# Designing a nanobody against YhfK

The target is the putative sugar epimerase YhfK from Bacillaceae.

Target sequence: MNYTILHPGGLLNEPGTGKIKAADYVVRDTIPREDVAQTAVAALNEEKTYHRAFDLVTGETEIKEALKNI

Starting nanobody, numbered sequentially rather than by an antibody scheme: QVQLVESGGGLVQPGGSLRLSCAASRSISNFDFMGWYRQAPGKERESVASHLFSDITLYADSVKGRFTISRDNAKNTVYLQMNSLKPEDTAVYYCTTLKSFIASASWGQGTQVTVSS

Backbone model:
Amino acid sequence: MNYTILHPGGLLNEPGTGKIKAADYVVRDTIPREDVAQTAVAALNEEKTYHRAFDLVTGETEIKEALKNI
Amino acid sequence: QVQLVESGGGLVQPGGSLRLSCAASRSISNFDFMGWYRQAPGKERESVASHLFSDITLYADSVKGRFTISRDNAKNTVYLQMNSLKPEDTAVYYCTTLKSFIASASWGQGTQVTVSS
Repeated sequence: MNYTILHPGGLLNEPGTGKIKAADYVVRDTIPREDVAQTAVAALNEEKTYHRAFDLVTGETEIKEALKNI
Repeated sequence: QVQLVESGGGLVQPGGSLRLSCAASRSISNFDFMGWYRQAPGKERESVASHLFSDITLYADSVKGRFTISRDNAKNTVYLQMNSLKPEDTAVYYCTTLKSFIASASWGQGTQVTVSS
């Protein structure tokens, strides 16, 4: 079974931006819950995230692109 | 490892309805994510409907207003109610669940939905 583990920053109830920063370690920051949800959905189809754990916060990169470059 | 089995697909006329089921091998009350995906021949698998954090529901634009995701924790089952079906909804439909932000990429055989024109 292929797994991806997401460690989101502080969760916000604000509208999602569609843009994240995803890395093994990020400076502590926040992220809308909607963007965490969309990242989880995208990660299911992204082989580069398989068997990985990473941090995510709001950033400047589109979710799908960020996961491809992880 | 949770095992998920999709069912409820079939052949339906445009405008018809189907209810898909996804049975889980263990309790789903602790999962933070329940999702339905579909894949048509020659296309990438796409997200159709997702329910996260008990209060966030996401739908693909192409299915908004027609599809509804729901869950029955007592039966360990996730549902996708599909109304007003269109030929472009024809695909194999898959479900998945997450616990504690662990996304799974295992895909079973799914359940075929065919909307005849």

All structures and outcomes here are computed predictions, untested by experiment.

## 1. Position 105

Does A to M at position 105, in the binder's CDR3, damage binding? It doesn't; predicted binding is stable. The parent sequence, meaning the best design so far, remains the starting nanobody, which cannot be placed reliably on the target. M105 makes a backbone hydrogen bond with target N2 and rests against target L44, without evident benefit.

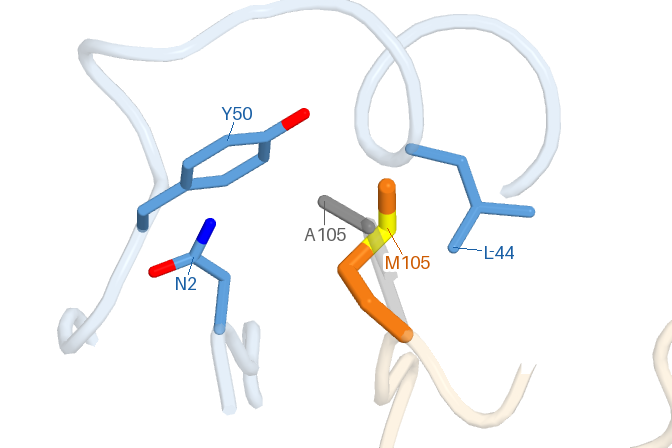
A to M at position 105, with the old side chain in gray, the new one in orange, and target N2, L44 and Y50 in blue. Dashes in these pictures mark polar contacts in a single prediction; only those that persist from model to model count as bonds in the text.

## 2. Position 101

Does F to Y at position 101, in CDR3, weaken or strengthen binding? Neither; the prediction is steady. Y101 pairs its backbone with target L6 and lies against target L6, P8 and V36. The edit keeps the aromatic ring, and the added hydroxyl seems to offer this nonpolar patch nothing.

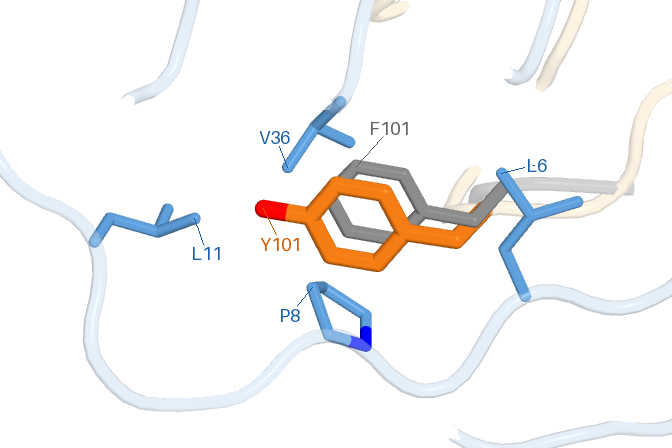
F to Y at position 101, beside target L6, P8, L11 and V36.

## 3. Positions 104 and 106

Is complex formation favoured or disfavoured by S to R at position 104 with S to N at position 106? Neither; modelled formation is unaffected. In CDR3, R104 meets target Y3 and N106 meets target M1, but these larger polar side chains do no better than the serines.

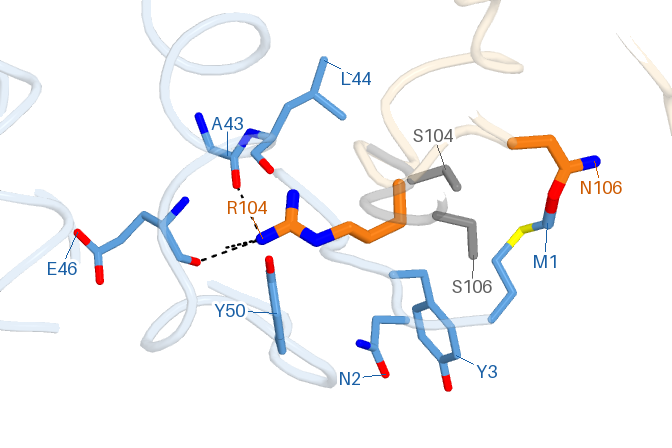
S to R at position 104 and S to N at position 106, near target M1, N2 and Y3.

## 4. Position 58

What does L to I at position 58, in CDR2, do to affinity? It leaves predicted affinity alone. I58 sits against target A37 and Q38. Leucine and isoleucine are equally sized and both hydrophobic, which may be why the exchange matters little.

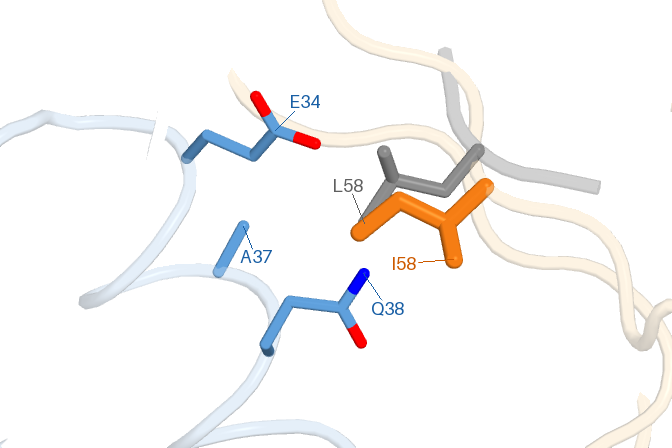
L to I at position 58, with target E34, A37 and Q38.

## 5. Positions 103 and 104

Would A to V at position 103 with S to P at position 104 tend to improve or spoil binding? It seems to do neither in the prediction. Valine adds nonpolar bulk to CDR3 and proline restricts its backbone, yet the candidate's placement is unresolved, like that of the parent sequence.

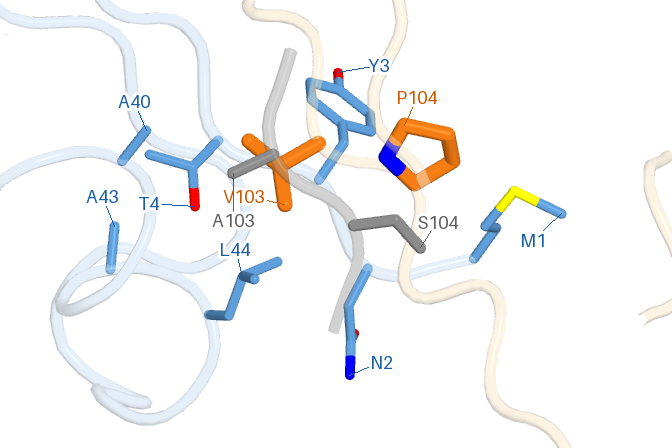
A to V at position 103 and S to P at position 104, near target Y3, T4, A40 and L44.

## 6. Positions 56 and 103

Should we worry that I to L at position 56 with A to T at position 103 might wreck binding? No, predicted binding is left alone. These modest edits to CDR2 and CDR3 yield no dependable pose, so there are no contacts to interpret.

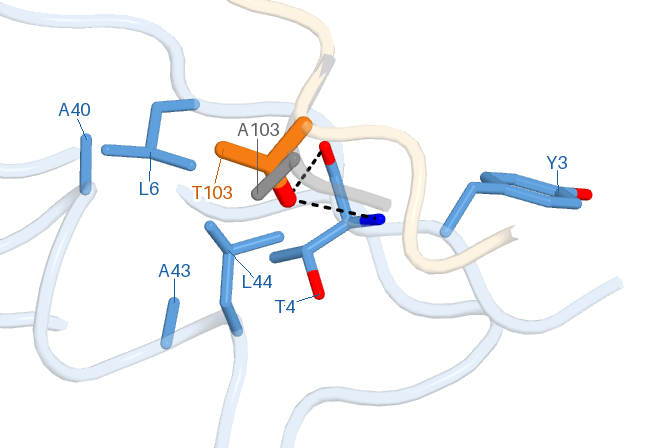
A to T at position 103, near target T4, L6, A40 and L44.

## 7. Position 106

Does S to T at position 106 damage binding? It doesn't; computed binding is stable. T106, in CDR3, only grazes target M1, so its extra methyl group probably has little surface to cover.

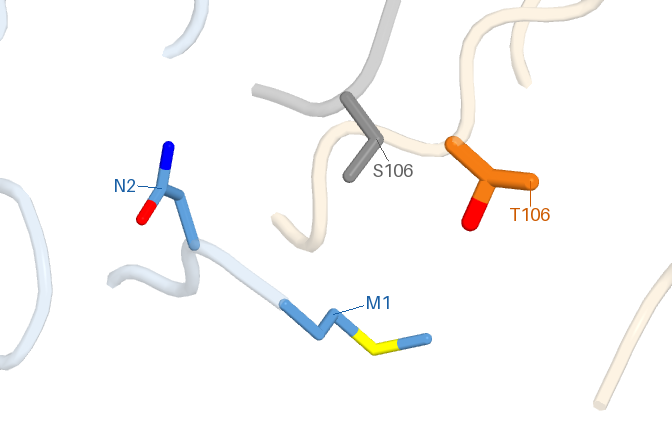
S to T at position 106, beside target M1 and N2.

## 8. Positions 33 and 50

Does F to L at position 33 with S to D at position 50 weaken or strengthen binding? Neither; predicted binding holds steady. CDR1 loses a ring and CDR2 gains a negative charge. With no trustworthy pose before or after, this says little about what an established interface would tolerate.

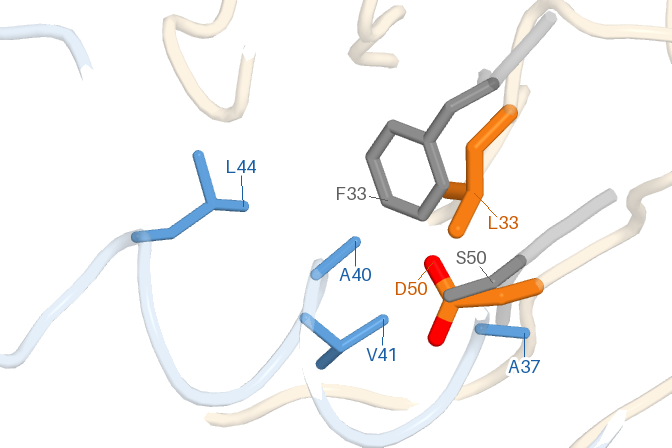
F to L at position 33 and S to D at position 50, with target A37, A40, V41 and L44.

## 9. Position 53

Is complex formation favoured or disfavoured by F to P at position 53? It is predicted to be disfavoured, and F53 stays. Proline removes an aromatic surface from CDR2 and constrains the loop. Either could hurt, but neither design is placed firmly enough for contacts to explain the loss.

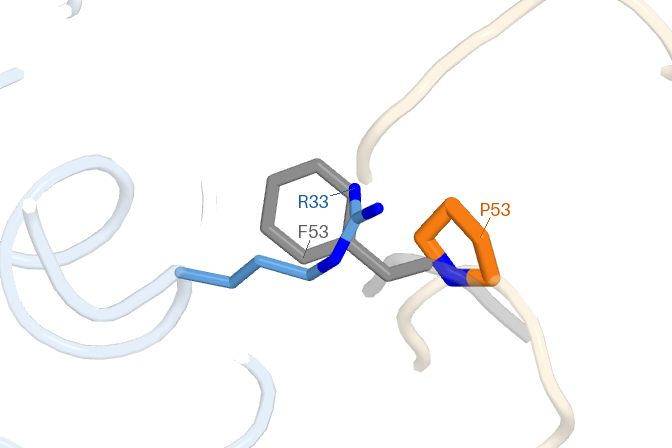
F to P at position 53 near target R33, with the old binder laid onto the new pose.

## 10. Position 96

What does T to Y at position 96 do to affinity? Expected affinity stays about the same. A much larger side chain at the base of CDR3 leaves the nanobody's position on the target uncertain.

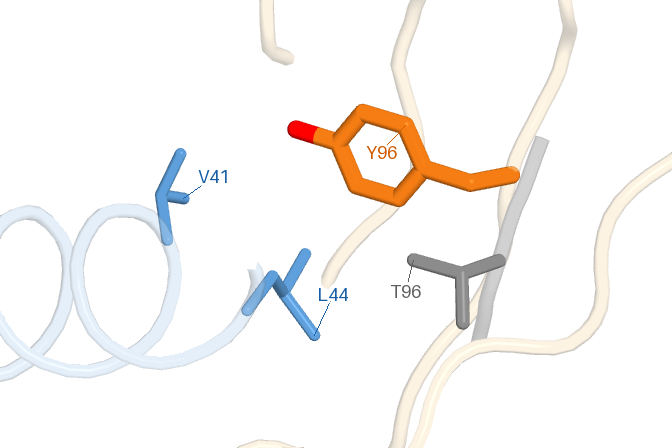
T to Y at position 96, with target V41 and L44.

## 11. Position 105

Does A to T at position 105 tend to improve or spoil binding? Neither, according to the prediction. Small, polar threonine does no better than methionine at this CDR3 site and gives no reliable pose. The parent sequence is still the starting design.

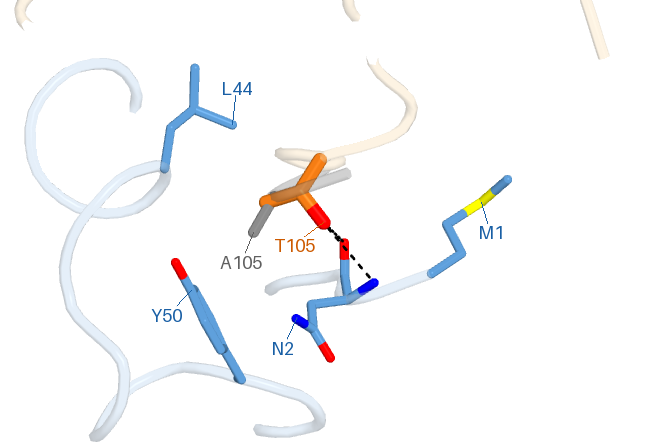
A to T at position 105, near target M1, N2, L44 and Y50.

## 12. Positions 102 and 103

Is there reason to fear that I to Y at position 102 with A to L at position 103 wrecks binding? No, the pair is predicted to enhance it, and this candidate becomes the parent sequence.

Previously unplaced, CDR3 now lies along a target strand. Y102 covers target Y3 and I5, while L103 forms a backbone hydrogen bond with target T4 and nestles among target T4, L6 and A40. Leucine plausibly reaches nonpolar surface between strand and helix that alanine cannot, although this candidate does not separate the two edits.

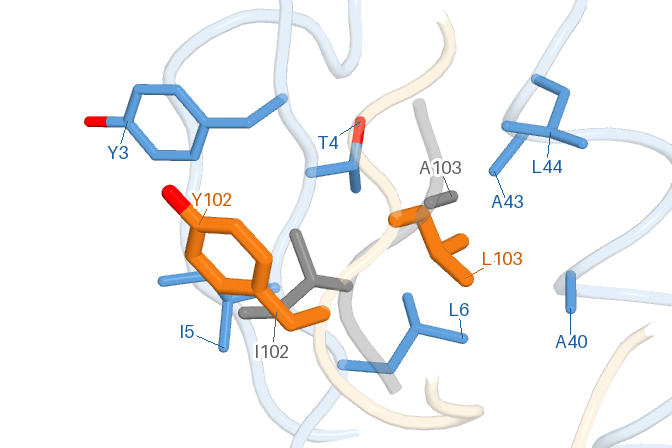
I to Y at position 102 and A to L at position 103, with target Y3, T4, I5, L6 and A40.

## 13. Positions 58 and 98

Does L to F at both positions 58 and 98 damage binding? It doesn't; modelled binding is stable, and neither edit is kept. The rings touch what the leucines touch: target A37 and Q38 from position 58 in CDR2, and target L44 from position 98 in CDR3. The added bulk finds no new partner, and binder S104 loses contact with target Y3.

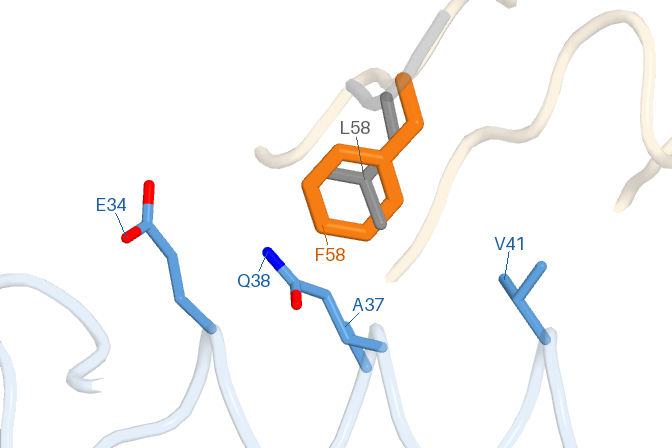
L to F at position 58, beside target E34, A37, Q38 and V41.

## 14. Positions 98 and 104

Does L to F at position 98 with S to A at position 104 weaken or strengthen binding? It strengthens predicted binding, and both CDR3 edits enter the parent sequence.

Where L98 touches only target L44, F98 also reaches target A40. Position 104 sheds a hydroxyl and trades target Y3 for target M1. Better hydrophobic packing could explain the gain, but F98 brings no improvement when paired with F58, and neither edit is tested alone.

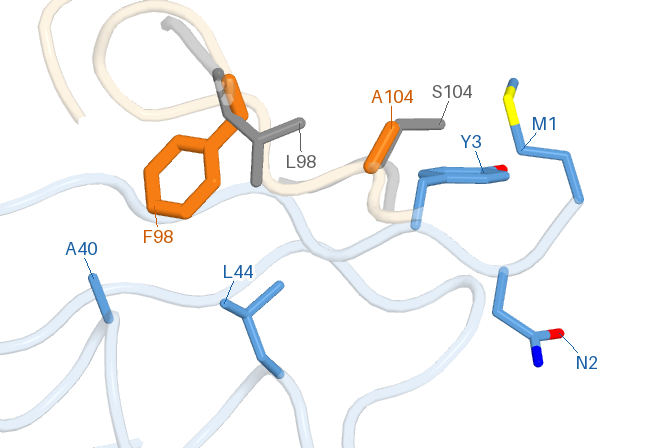
L to F at position 98 and S to A at position 104, with target M1, Y3, A40 and L44.

## 15. Positions 56 and 101

Is complex formation favoured or disfavoured by I to W at position 56 with F to Y at position 101? It is strongly disfavoured in the prediction, and the candidate is dropped.

In the parent sequence, I56 leans on target R33, while F101 pairs backbones with target L6 and contacts target L6, P8 and V36. The candidate has no credible pose. Tryptophan may crowd R33, or the tyrosine hydroxyl may be costly to bury. Y101 is harmless in candidate 2, but there it has no settled interface to disrupt, so either edit could be responsible.

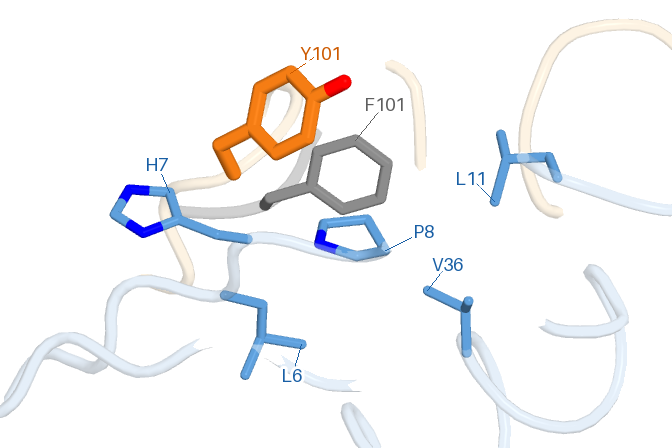
F to Y at position 101, near target L6, H7, P8 and V36.

## 16. Position 103

What does L to Q at position 103 do to affinity? It leaves computed affinity about level, and L103 stays. Polar glutamine merely brushes target T4, giving up leucine's backbone hydrogen bond and its contacts with target L6 and A40.

Changes elsewhere may compensate. Binder R45 gains a hydrogen bond to the backbone of target L44, binder A104 picks up target Y3, and binder Y102 exchanges target Y3 for H7. Leucine thus appears dispensable here.

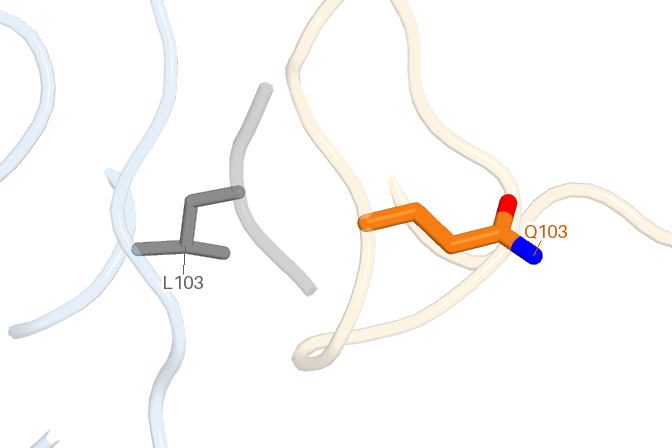
L to Q at position 103, with the old binder laid onto the new pose and no target residue close enough to draw.

## 17. Positions 53 and 55

Would F to N at position 53 with D to N at position 55 tend to improve or spoil binding? It is predicted to spoil it badly, so the parent sequence stands.

Before these CDR2 edits, F53 lies across target R33, V36 and A37, and D55 forms a salt bridge with that arginine. Afterwards, the nanobody can no longer be placed with confidence. Losing the ring, the negative charge or both is the likely cause. The setback with proline at position 53 also fits a role for the ring.

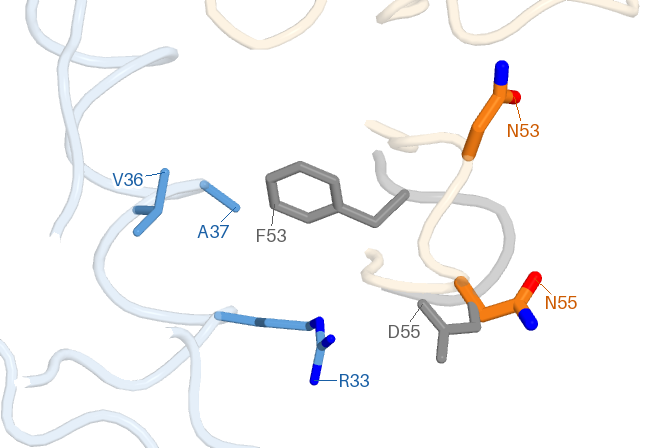
F to N at position 53 and D to N at position 55, with target R33, V36 and A37.

## 18. Position 102

Should we worry that Y to I at position 102 might wreck binding? No, restoring the original residue seems to leave predicted binding alone, and Y102 is retained. Both side chains cover target Y3 and I5. Binder A105 gains a backbone hydrogen bond with target N2 and contact with target Y50, while binder W107 meets target L44.

This hints that the edit at position 103 matters more in candidate 12, though the parent sequence has since changed and now tolerates glutamine there.

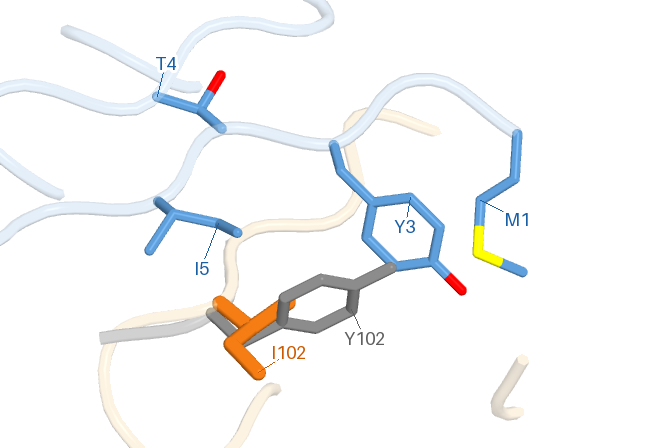
Y to I at position 102, beside target M1, Y3, T4 and I5.

## 19. Position 52

Does L to W at position 52, in CDR2, damage binding? It doesn't; predicted binding improves greatly, and the edit is kept.

L52 touches only target A37, whereas W52 spans target V36, A37 and A40. Small alanine side chains probably leave room for the broad ring to lie against the helix. Binder F53 gives up target A37, and binder L103 gains target L44. Here the improvement traces to a single edit.

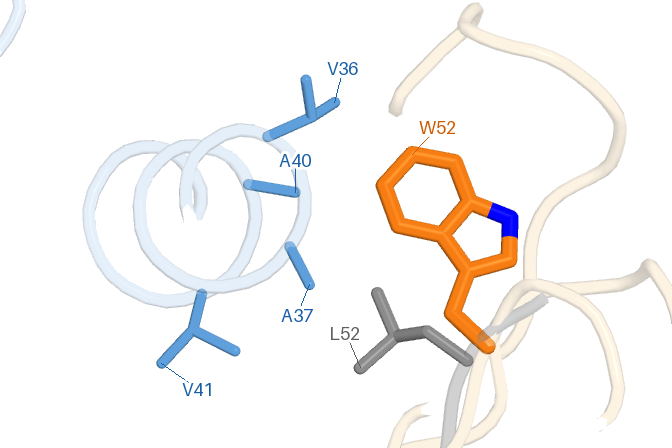
L to W at position 52, with target V36, A37, A40 and V41.

## What the target asks of a binder

Candidate 19 is the best design overall, carrying W52, F98, Y102, L103 and A104. It is predicted to bind far better than the start, with moderate confidence in the interface.

Final sequence: QVQLVESGGGLVQPGGSLRLSCAASRSISNFDFMGWYRQAPGKERESVASHWFSDITLYADSVKGRFTISRDNAKNTVYLQMNSLKPEDTAVYYCTTFKSFYLAASWGQGTQVTVSS

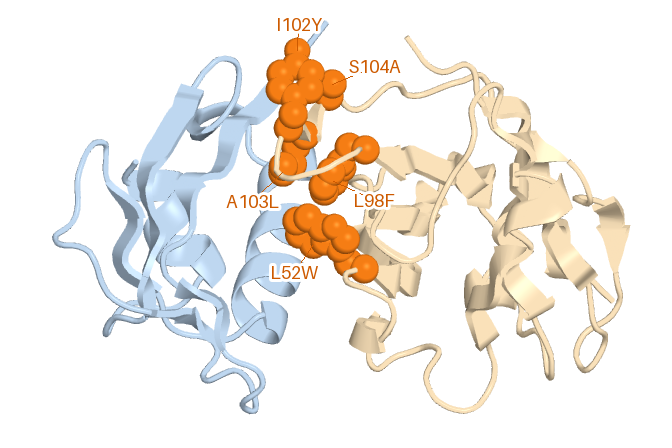
The whole final complex, with the target in pale blue, the binder in pale orange and side chains that differ from the start as orange spheres.

The predictions favour broad hydrophobic cover of the target helix, most clearly by tryptophan at binder position 52. Around target R33, they favour aromatic F53, acidic D55 and aliphatic I56. Binder L58 covers target A37 and Q38, and binder F33 covers target V41 and L44. The framework adds hydrogen bonds, from Y37 to the backbone of target V41 and from R45 to target N45.

Along the target strand, they favour a CDR3 that pairs backbones, binder F101 with target L6 and binder L103 with target T4, while supplying nonpolar side chains. Position 102 accepts tyrosine or isoleucine, and position 103 tolerates glutamine. F98 and A104 help as a pair, although neither is among the main final contacts.

They disfavour proline at position 53, removing the ring and charge at positions 53 and 55 together, and combining W56 with Y101. Added bulk appears most useful where it reaches more of the target's nonpolar surface.